Mutations in an antibody Fv designed against ribosomal protein uL24

The target was large ribosomal subunit protein uL24 from Methanomicrobiales: MVRIVSKQPRKQRKARYNAPNHTRGRFLSAALSPELRGKYNSRRTRVVKGDTVKVLRGDFAGDEGVVDAVDMKACRLVVHGVMVTKADGTEVPRPVDPSNVQITKLNLKDKLREERLGGGA

The starting Fv, numbered sequentially along its heavy (H:) and light (L:) chains, was: VH: QVQLVESGAEVKKPGSSVKVSCKASGGNFRDLAISWVRQAPGQGPEWMGGIDIFFRKAKYAPKFQGRVTITADDFAGTVYMELSSLRSEDTAMYYCAKAQTDSYYYGLGVWGKGTTVTVSS VL: QSVLTQPPSVSAAPGQKVTISCSGSSSNIELMYVSWYQQLPGTAPKLLIYDDDNRPSGIPDRFSGSKSGTSATLGITGLQTGDEADYYCGTADYSGRLYRVFGGGTKLTVL

A model of the two together, with the target as the first chain:
Amino acid sequence: MVRIVSKQPRKQRKARYNAPNHTRGRFLSAALSPELRGKYNSRRTRVVKGDTVKVLRGDFAGDEGVVDAVDMKACRLVVHGVMVTKADGTEVPRPVDPSNVQITKLNLKDKLREERLGGGA
Amino acid sequence: QVQLVESGAEVKKPGSSVKVSCKASGGNFRDLAISWVRQAPGQGPEWMGGIDIFFRKAKYAPKFQGRVTITADDFAGTVYMELSSLRSEDTAMYYCAKAQTDSYYYGLGVWGKGTTVTVSS
Amino acid sequence: QSVLTQPPSVSAAPGQKVTISCSGSSSNIELMYVSWYQQLPGTAPKLLIYDDDNRPSGIPDRFSGSKSGTSATLGITGLQTGDEADYYCGTADYSGRLYRVFGGGTKLTVL
Repeated sequence: MVRIVSKQPRKQRKARYNAPNHTRGRFLSAALSPELRGKYNSRRTRVVKGDTVKVLRGDFAGDEGVVDAVDMKACRLVVHGVMVTKADGTEVPRPVDPSNVQITKLNLKDKLREERLGGGA
Repeated sequence: QVQLVESGAEVKKPGSSVKVSCKASGGNFRDLAISWVRQAPGQGPEWMGGIDIFFRKAKYAPKFQGRVTITADDFAGTVYMELSSLRSEDTAMYYCAKAQTDSYYYGLGVWGKGTTVTVSS
Repeated sequence: QSVLTQPPSVSAAPGQKVTISCSGSSSNIELMYVSWYQQLPGTAPKLLIYDDDNRPSGIPDRFSGSKSGTSATLGITGLQTGDEADYYCGTADYSGRLYRVFGGGTKLTVL
């Protein structure tokens, strides 16, 4: 794992790809909505399955959906309803980068997650 | 302090279309998420669709997909809902409503007074 | 045909407490925020509860919301005759594309 601040984009992409799993949590972080930032006094958190996210950039900007899966190796999210239709009519997921989404609803079934966020008003 | 005012009541024939407007005042128009909700006599509300004005992204309930179009005019500060291929069962009170957040999927905190669309031959 | 199921009516005397249930599923109430609306005769719905259990400014604390599993509950204490209205729950459903759904409504009678 390397947490490198580098001015060379290729180096930064390589460091992100090669990071150990415990560091990959930062690459799987997404911004919290303004409402959630106020409630939890935090700007970002790691995305988990069951979170609701809004896509902020790209072809799917403005789309909102529940996270169906988190791909830790690719550092991508599978968001329900964010799909492309192939010419034969089949739909395939279009994974999104967590840096391009905002969490609008947290999945708090894991009570330790809420404790780590610090809870707030 | 956002206020919403729908256009006036309409009487329409089956097979035609209706376009209802919703003028928003107060607040920043581009930051609004506006929903359209209808309510047939003696029945509960029914979400038709909504628009995220900033992203120009409209989404529709499955029942209305293909018959409803929601658009926004930033200059006029107005959201429009057009419902096509009208039937007698489309007779209802139509409301525009603003969500508590910038997502139209959450609680609807501000409502217009509603406008009646009557479909009769 | 409502995705969310509410009892069609409830009643109680002035001063008493009543609860109104809203039954949904794992694709809505369990993970998504629930809101509650009051609709007085001849008026638009009014938001009573948002984000499961929060009250907007101006809503008295005798209105409360709670959620357990796939079910949500609106509680009203200290019933007043002015509380006689239709009450609706609402949430988002994500079994397909994300969209908003409402319950069929509960008529509250204050006797």

All structures and binding effects described here were computed, and none was measured experimentally.

The first mutant, H:Phe55Asn + H:Thr101Val + H:Ser103Asp, was predicted to bind far more weakly than the starting design and could not be placed reliably. Originally, H:Phe55 lay against target Leu56, Ala61 and Gly62, H:Thr101 touched target Glu35, and H:Ser103 hydrogen-bonded to target Glu64. Losing the aromatic ring or putting a carboxylate beside that Glu64 could each have been costly.

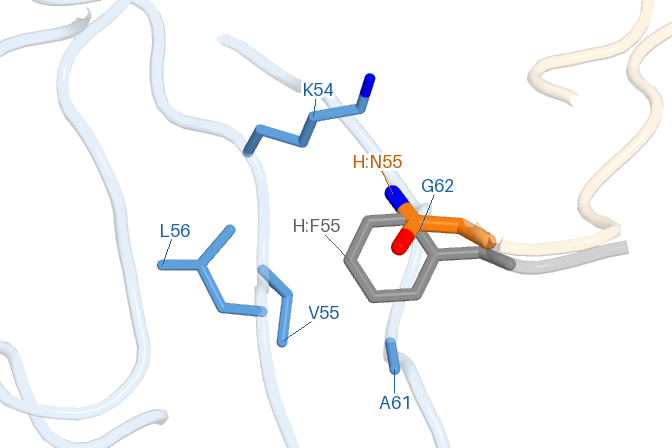
H:Phe55Asn is overlaid on the earlier pose near target Leu56, Ala61 and Gly62, with the old side chain gray, the new one orange and target residues blue. Each close-up shows one of several predicted models, with close polar atoms joined by dashes; the description keeps to bonds found in a majority of the models.

H:Thr101Tyr + L:Leu31Glu + L:Tyr94Val also underperformed badly in silico, leaving no trustworthy pose. It added bulk beside target Glu35, put a charge where leucine had met target Gly50 and Asn107, and shortened the side chain resting on target Val66. These effects could not be separated.

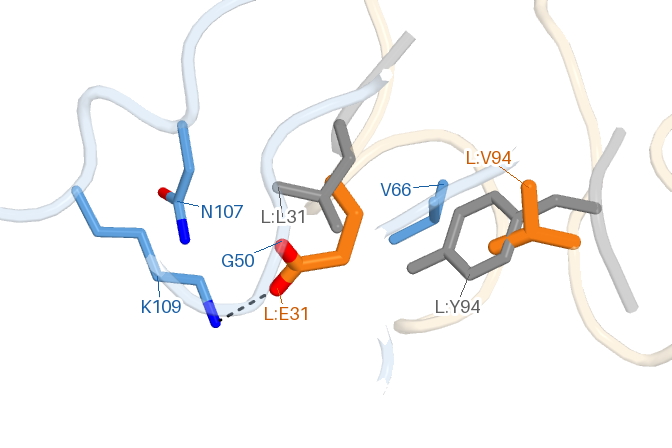
L:Leu31Glu + L:Tyr94Val is shown with target Gly50, Val66, Asn107 and Lys109.

With L:Leu31Asp alone, predicted binding was much weaker, and the pose was again uncertain. A carboxylate is expensive to strip of water, and probably made a poor substitute for this CDR-L1 leucine against target Gly50 and Asn107. The same reasoning would fit the preceding glutamate.

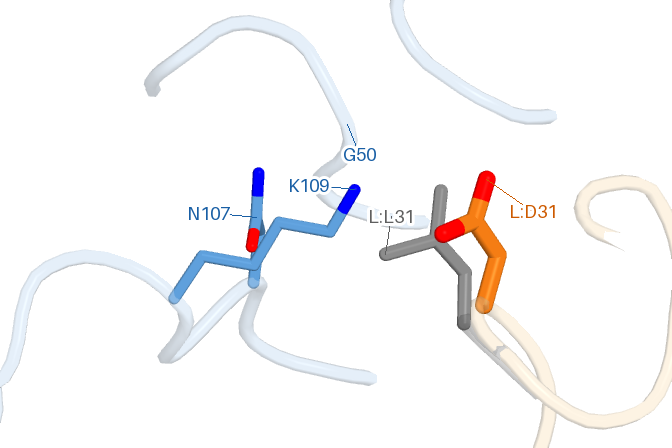
L:Leu31Asp is overlaid on the earlier pose beside target Gly50, Asn107 and Lys109.

H:Phe55Tyr + H:Ser103Tyr + H:Tyr106His was predicted to impair binding. H:Tyr55 kept the phenylalanine's packing, and H:Tyr103 reached target Lys54, Gln102 and Thr104. However, H:103 and H:106 both lost their hydrogen bonds to target Glu64, the histidine only grazed target Thr104, and H:Asp102 lost its backbone bond to target Lys54. The new contacts apparently did not compensate.

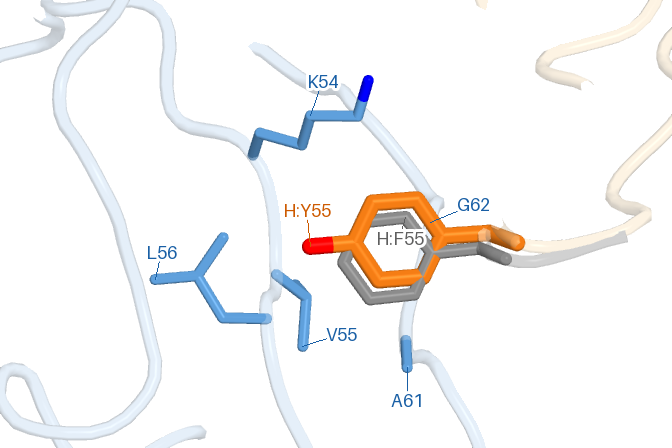
H:Phe55Tyr is shown with target Lys54, Leu56, Ala61 and Gly62.

H:Leu32Tyr + H:Asp102Ser + L:Tyr94Met was predicted to bind more tightly and became the working design. In CDR-H3, serine kept the backbone bond to target Lys54 while removing a negative charge near target Glu35. In CDR-L3, methionine retained the contacts with target Val66 and His80 and added packing against that histidine. H:Tyr32 made no persistent contact. Relieved repulsion was a plausible contributor, though this mutant did not isolate it.

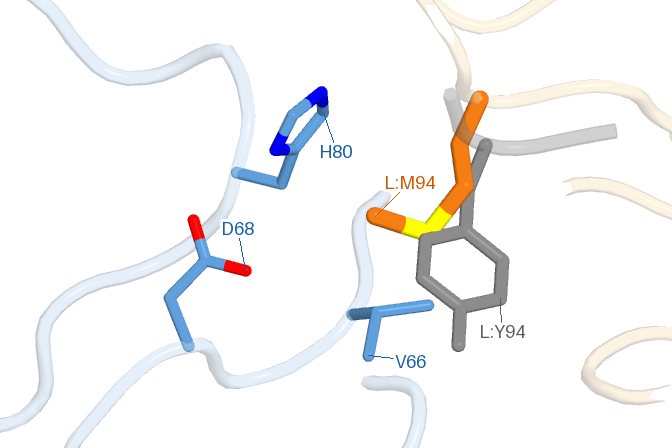
L:Tyr94Met is shown with target Val66, Asp68 and His80.

Adding H:Tyr105Arg + L:Leu98Val made predicted binding far weaker, with no dependable pose. The tyrosine had rested on target Glu64, while the leucine brushed target Glu64 and Gly65. Arginine might seem a natural partner for glutamate, but ring packing may have mattered more, or the shorter valine may have left a gap.

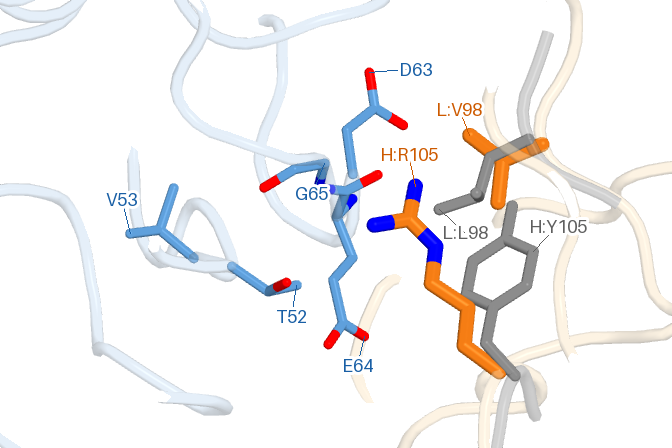
H:Tyr105Arg + L:Leu98Val is overlaid on the earlier pose near target Thr52, Glu64 and Gly65.

L:Gly96Asp underperformed the working design in silico. Its backbone hydrogen bond to target His80 survived, so the contacts did not explain the result. The loop may have needed glycine's conformational freedom.

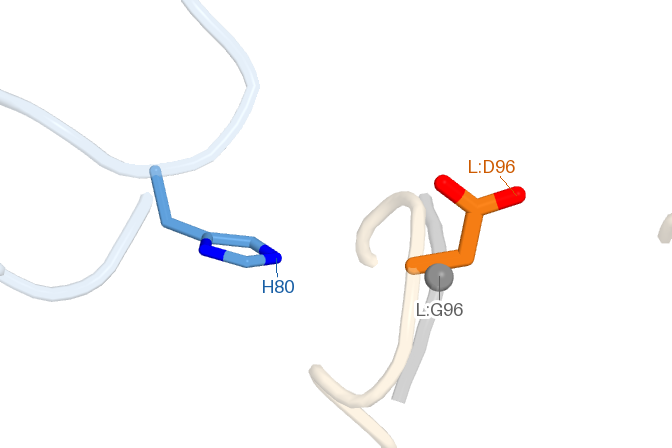
L:Gly96Asp is shown beside target His80.

The mutant H:Ser102Tyr + H:Tyr106Trp was predicted to bind more weakly. The new rings lay against target Pro34 and Thr52, respectively, and tryptophan preserved the hydrogen bond to target Glu64 but not the one to target Thr104. Extra bulk perhaps crowded CDR-H3 despite the added packing.

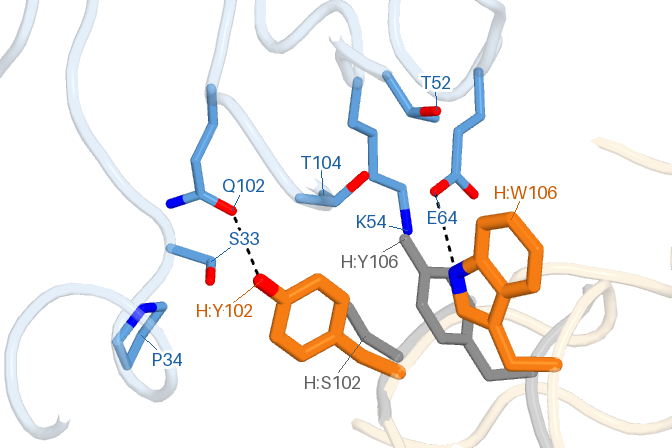
H:Ser102Tyr + H:Tyr106Trp is shown with target Pro34, Thr52, Lys54, Glu64 and Thr104.

H:Tyr106Thr was predicted to improve binding and was carried forward. Threonine gave up the tyrosine's hydrogen bonds to target Glu64 and Thr104 and made no lasting contact itself, but the backbone of H:Tyr104 now bonded to target Glu64. A smaller residue may have let the loop settle, consistent with the setbacks in mutants carrying histidine or tryptophan here.

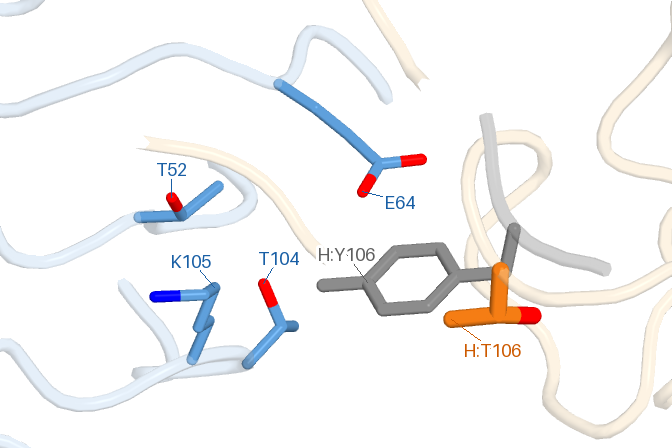
H:Tyr106Thr is shown with target Thr52, Glu64, Thr104 and Lys105.

L:Tyr33Phe + L:Ser95Arg left predicted binding essentially unchanged and was not kept. Phenylalanine leaned on target Lys105 as tyrosine had, suggesting that the hydroxyl was dispensable. L:Ser95 had only skimmed target His80, and arginine found no stable partner.

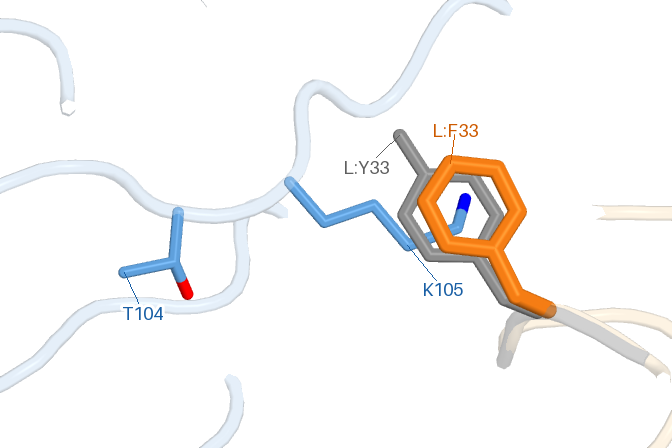
L:Tyr33Phe is shown beside target Thr104 and Lys105.

L:Tyr33Phe + L:Tyr99His roughly matched the working design in silico and was also set aside. The ring at L:33 still met target Lys105, and neither residue at L:99 engaged the target consistently. H:Ser102 gained hydrogen bonds to target Glu35 and H:Ser103 gained packing against target Thr104, without evident benefit.

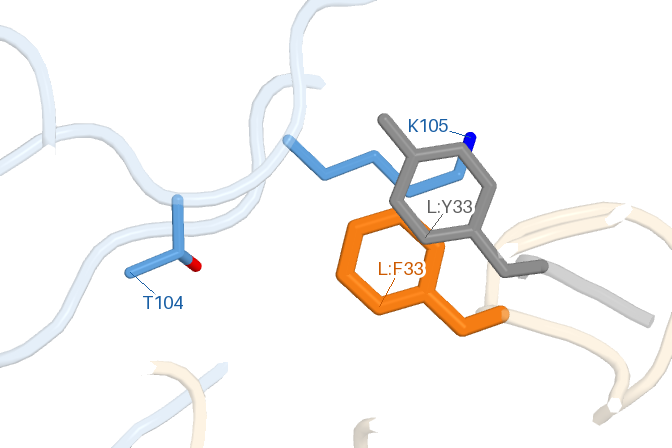
Target Thr104 and Lys105 are drawn with L:Tyr33Phe.

H:Phe55Ala + H:Lys59Arg + H:Tyr105Lys was predicted to impair binding severely, and no convincing complex emerged. H:Phe55 had covered target Lys54, Leu56, Ala61 and Gly62, and H:Tyr105 had engaged target Thr52, Glu64 and Thr104, whereas H:Lys59 scarcely reached target Asp63 and Glu64. Removing those rings echoed earlier losses, although the arginine could also have contributed.

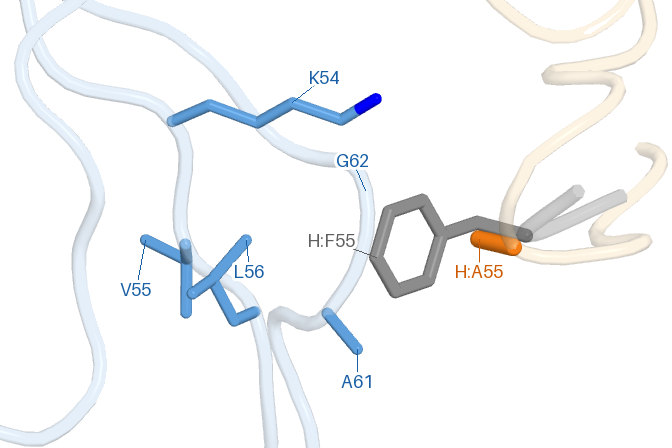
H:Phe55Ala is shown with target Lys54, Leu56, Ala61 and Gly62.

With H:Ile53Pro + L:Tyr33Phe, predicted binding was stronger, and both mutations entered the working design. Neither residue at H:53 held a target contact, and phenylalanine stayed against target Lys105. H:Ser102 and H:Ser103 gained the same contacts as in the neutral L:Tyr33Phe + L:Tyr99His mutant, so those did not explain the difference. Proline may have helped by stiffening CDR-H2, but it was not tested alone.

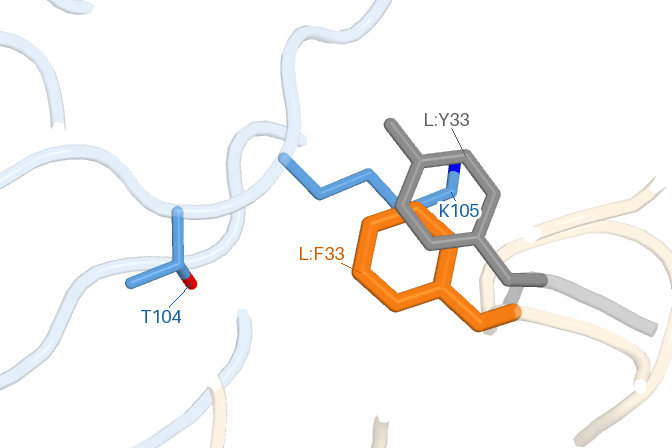
L:Tyr33Phe appears next to target Thr104 and Lys105.

The reversion H:Ser102Asp was predicted to bind much more weakly. Serine had hydrogen-bonded to target Glu35 and, through the backbone, to target Lys54. With aspartate the Fv adopted a different pose, in which the carboxylate paired with target Lys105. This single mutation supported the inference that an acid was unwelcome beside target Glu35.

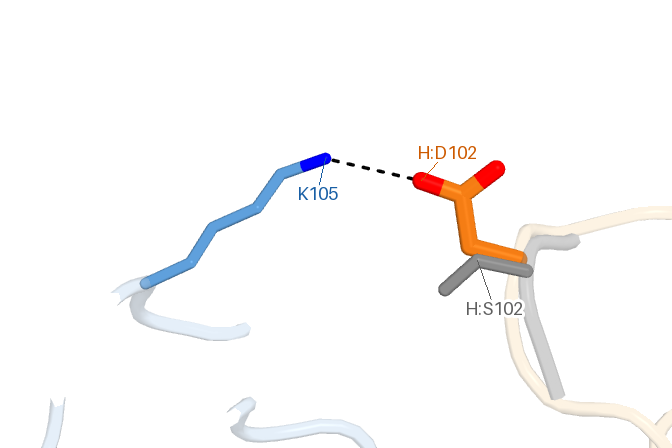
H:Ser102Asp is shown near target Lys105, with the old binder overlaid on the new pose.

H:Lys59Arg + L:Tyr99His underperformed sharply in silico and had no well-defined placement. In the working design, H:Lys59 formed a salt bridge with target Asp63 and a hydrogen bond to the backbone of target Gly62. Because L:Tyr99His had been tolerated earlier, suspicion fell on arginine, whose broad guanidinium group may not have fitted the lysine's site.

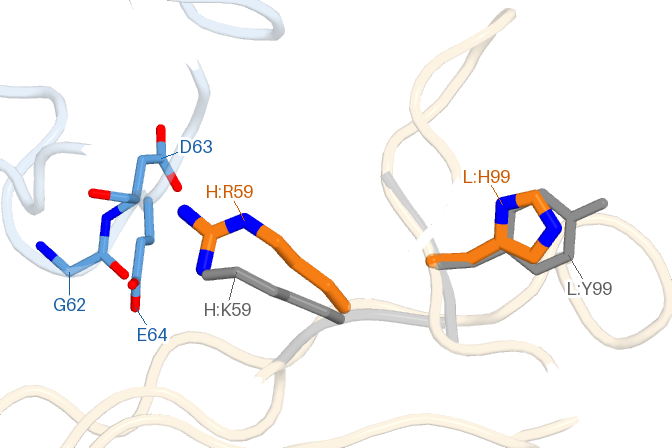
H:Lys59Arg + L:Tyr99His is overlaid on the earlier pose with target Gly62, Asp63 and Glu64.

For H:Lys59Arg + L:Ser95Arg + L:Arg100Gln, predicted binding was also far weaker. H:Arg59 lost the lysine's salt bridge and hydrogen bond, and CDR-H3 rearranged its contacts, losing the H:Tyr104 bond to target Glu64 among others. Neither light-chain position made much contact before or after. This again pointed to H:Lys59Arg without isolating it.

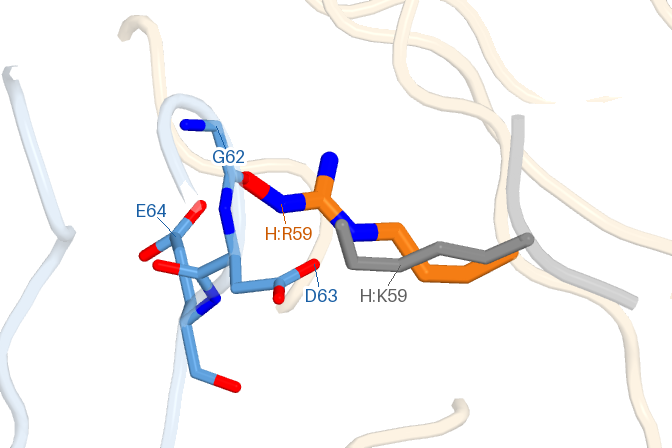
H:Lys59Arg is shown with target Gly62, Asp63 and Glu64.

The best design carried H:Leu32Tyr + H:Ile53Pro + H:Asp102Ser + H:Tyr106Thr + L:Tyr33Phe + L:Tyr94Met. It was predicted to bind far more tightly than the start, with moderate confidence in the modelled interface. Its sequence was: VH: QVQLVESGAEVKKPGSSVKVSCKASGGNFRDYAISWVRQAPGQGPEWMGGIDPFFRKAKYAPKFQGRVTITADDFAGTVYMELSSLRSEDTAMYYCAKAQTSSYYTGLGVWGKGTTVTVSS VL: QSVLTQPPSVSAAPGQKVTISCSGSSSNIELMFVSWYQQLPGTAPKLLIYDDDNRPSGIPDRFSGSKSGTSATLGITGLQTGDEADYYCGTADMSGRLYRVFGGGTKLTVL

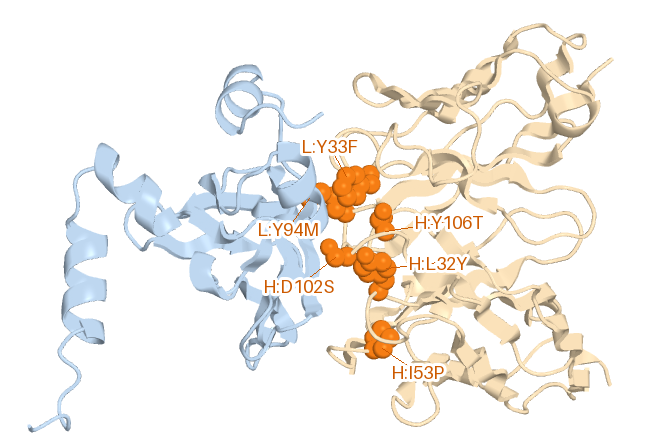
The final complex is shown with the target pale blue, the binder pale orange and side chains that differ from the start as orange spheres.

Overall, the predictions favored a binder gathered around the target strand from Gly62 to Val66. In CDR-H3, that meant small hydroxyl-bearing residues at H:102, H:103 and H:106, with a tyrosine at H:105 against target Glu64. In CDR-H2, it meant an aromatic ring at H:55 and lysine at H:59 facing target Asp63. On the light chain, they favored leucine at L:31, a ring at L:33 against target Lys105, methionine at L:94 over target Val66 and His80, and glycine at L:96. Single mutants argued against acids at H:102, L:31 and L:96, and against tyrosine at H:106. Combined mutants suggested, less firmly, avoiding bulk at H:102 and H:103, positive charge at H:105, loss of the H:55 ring, and arginine at H:59.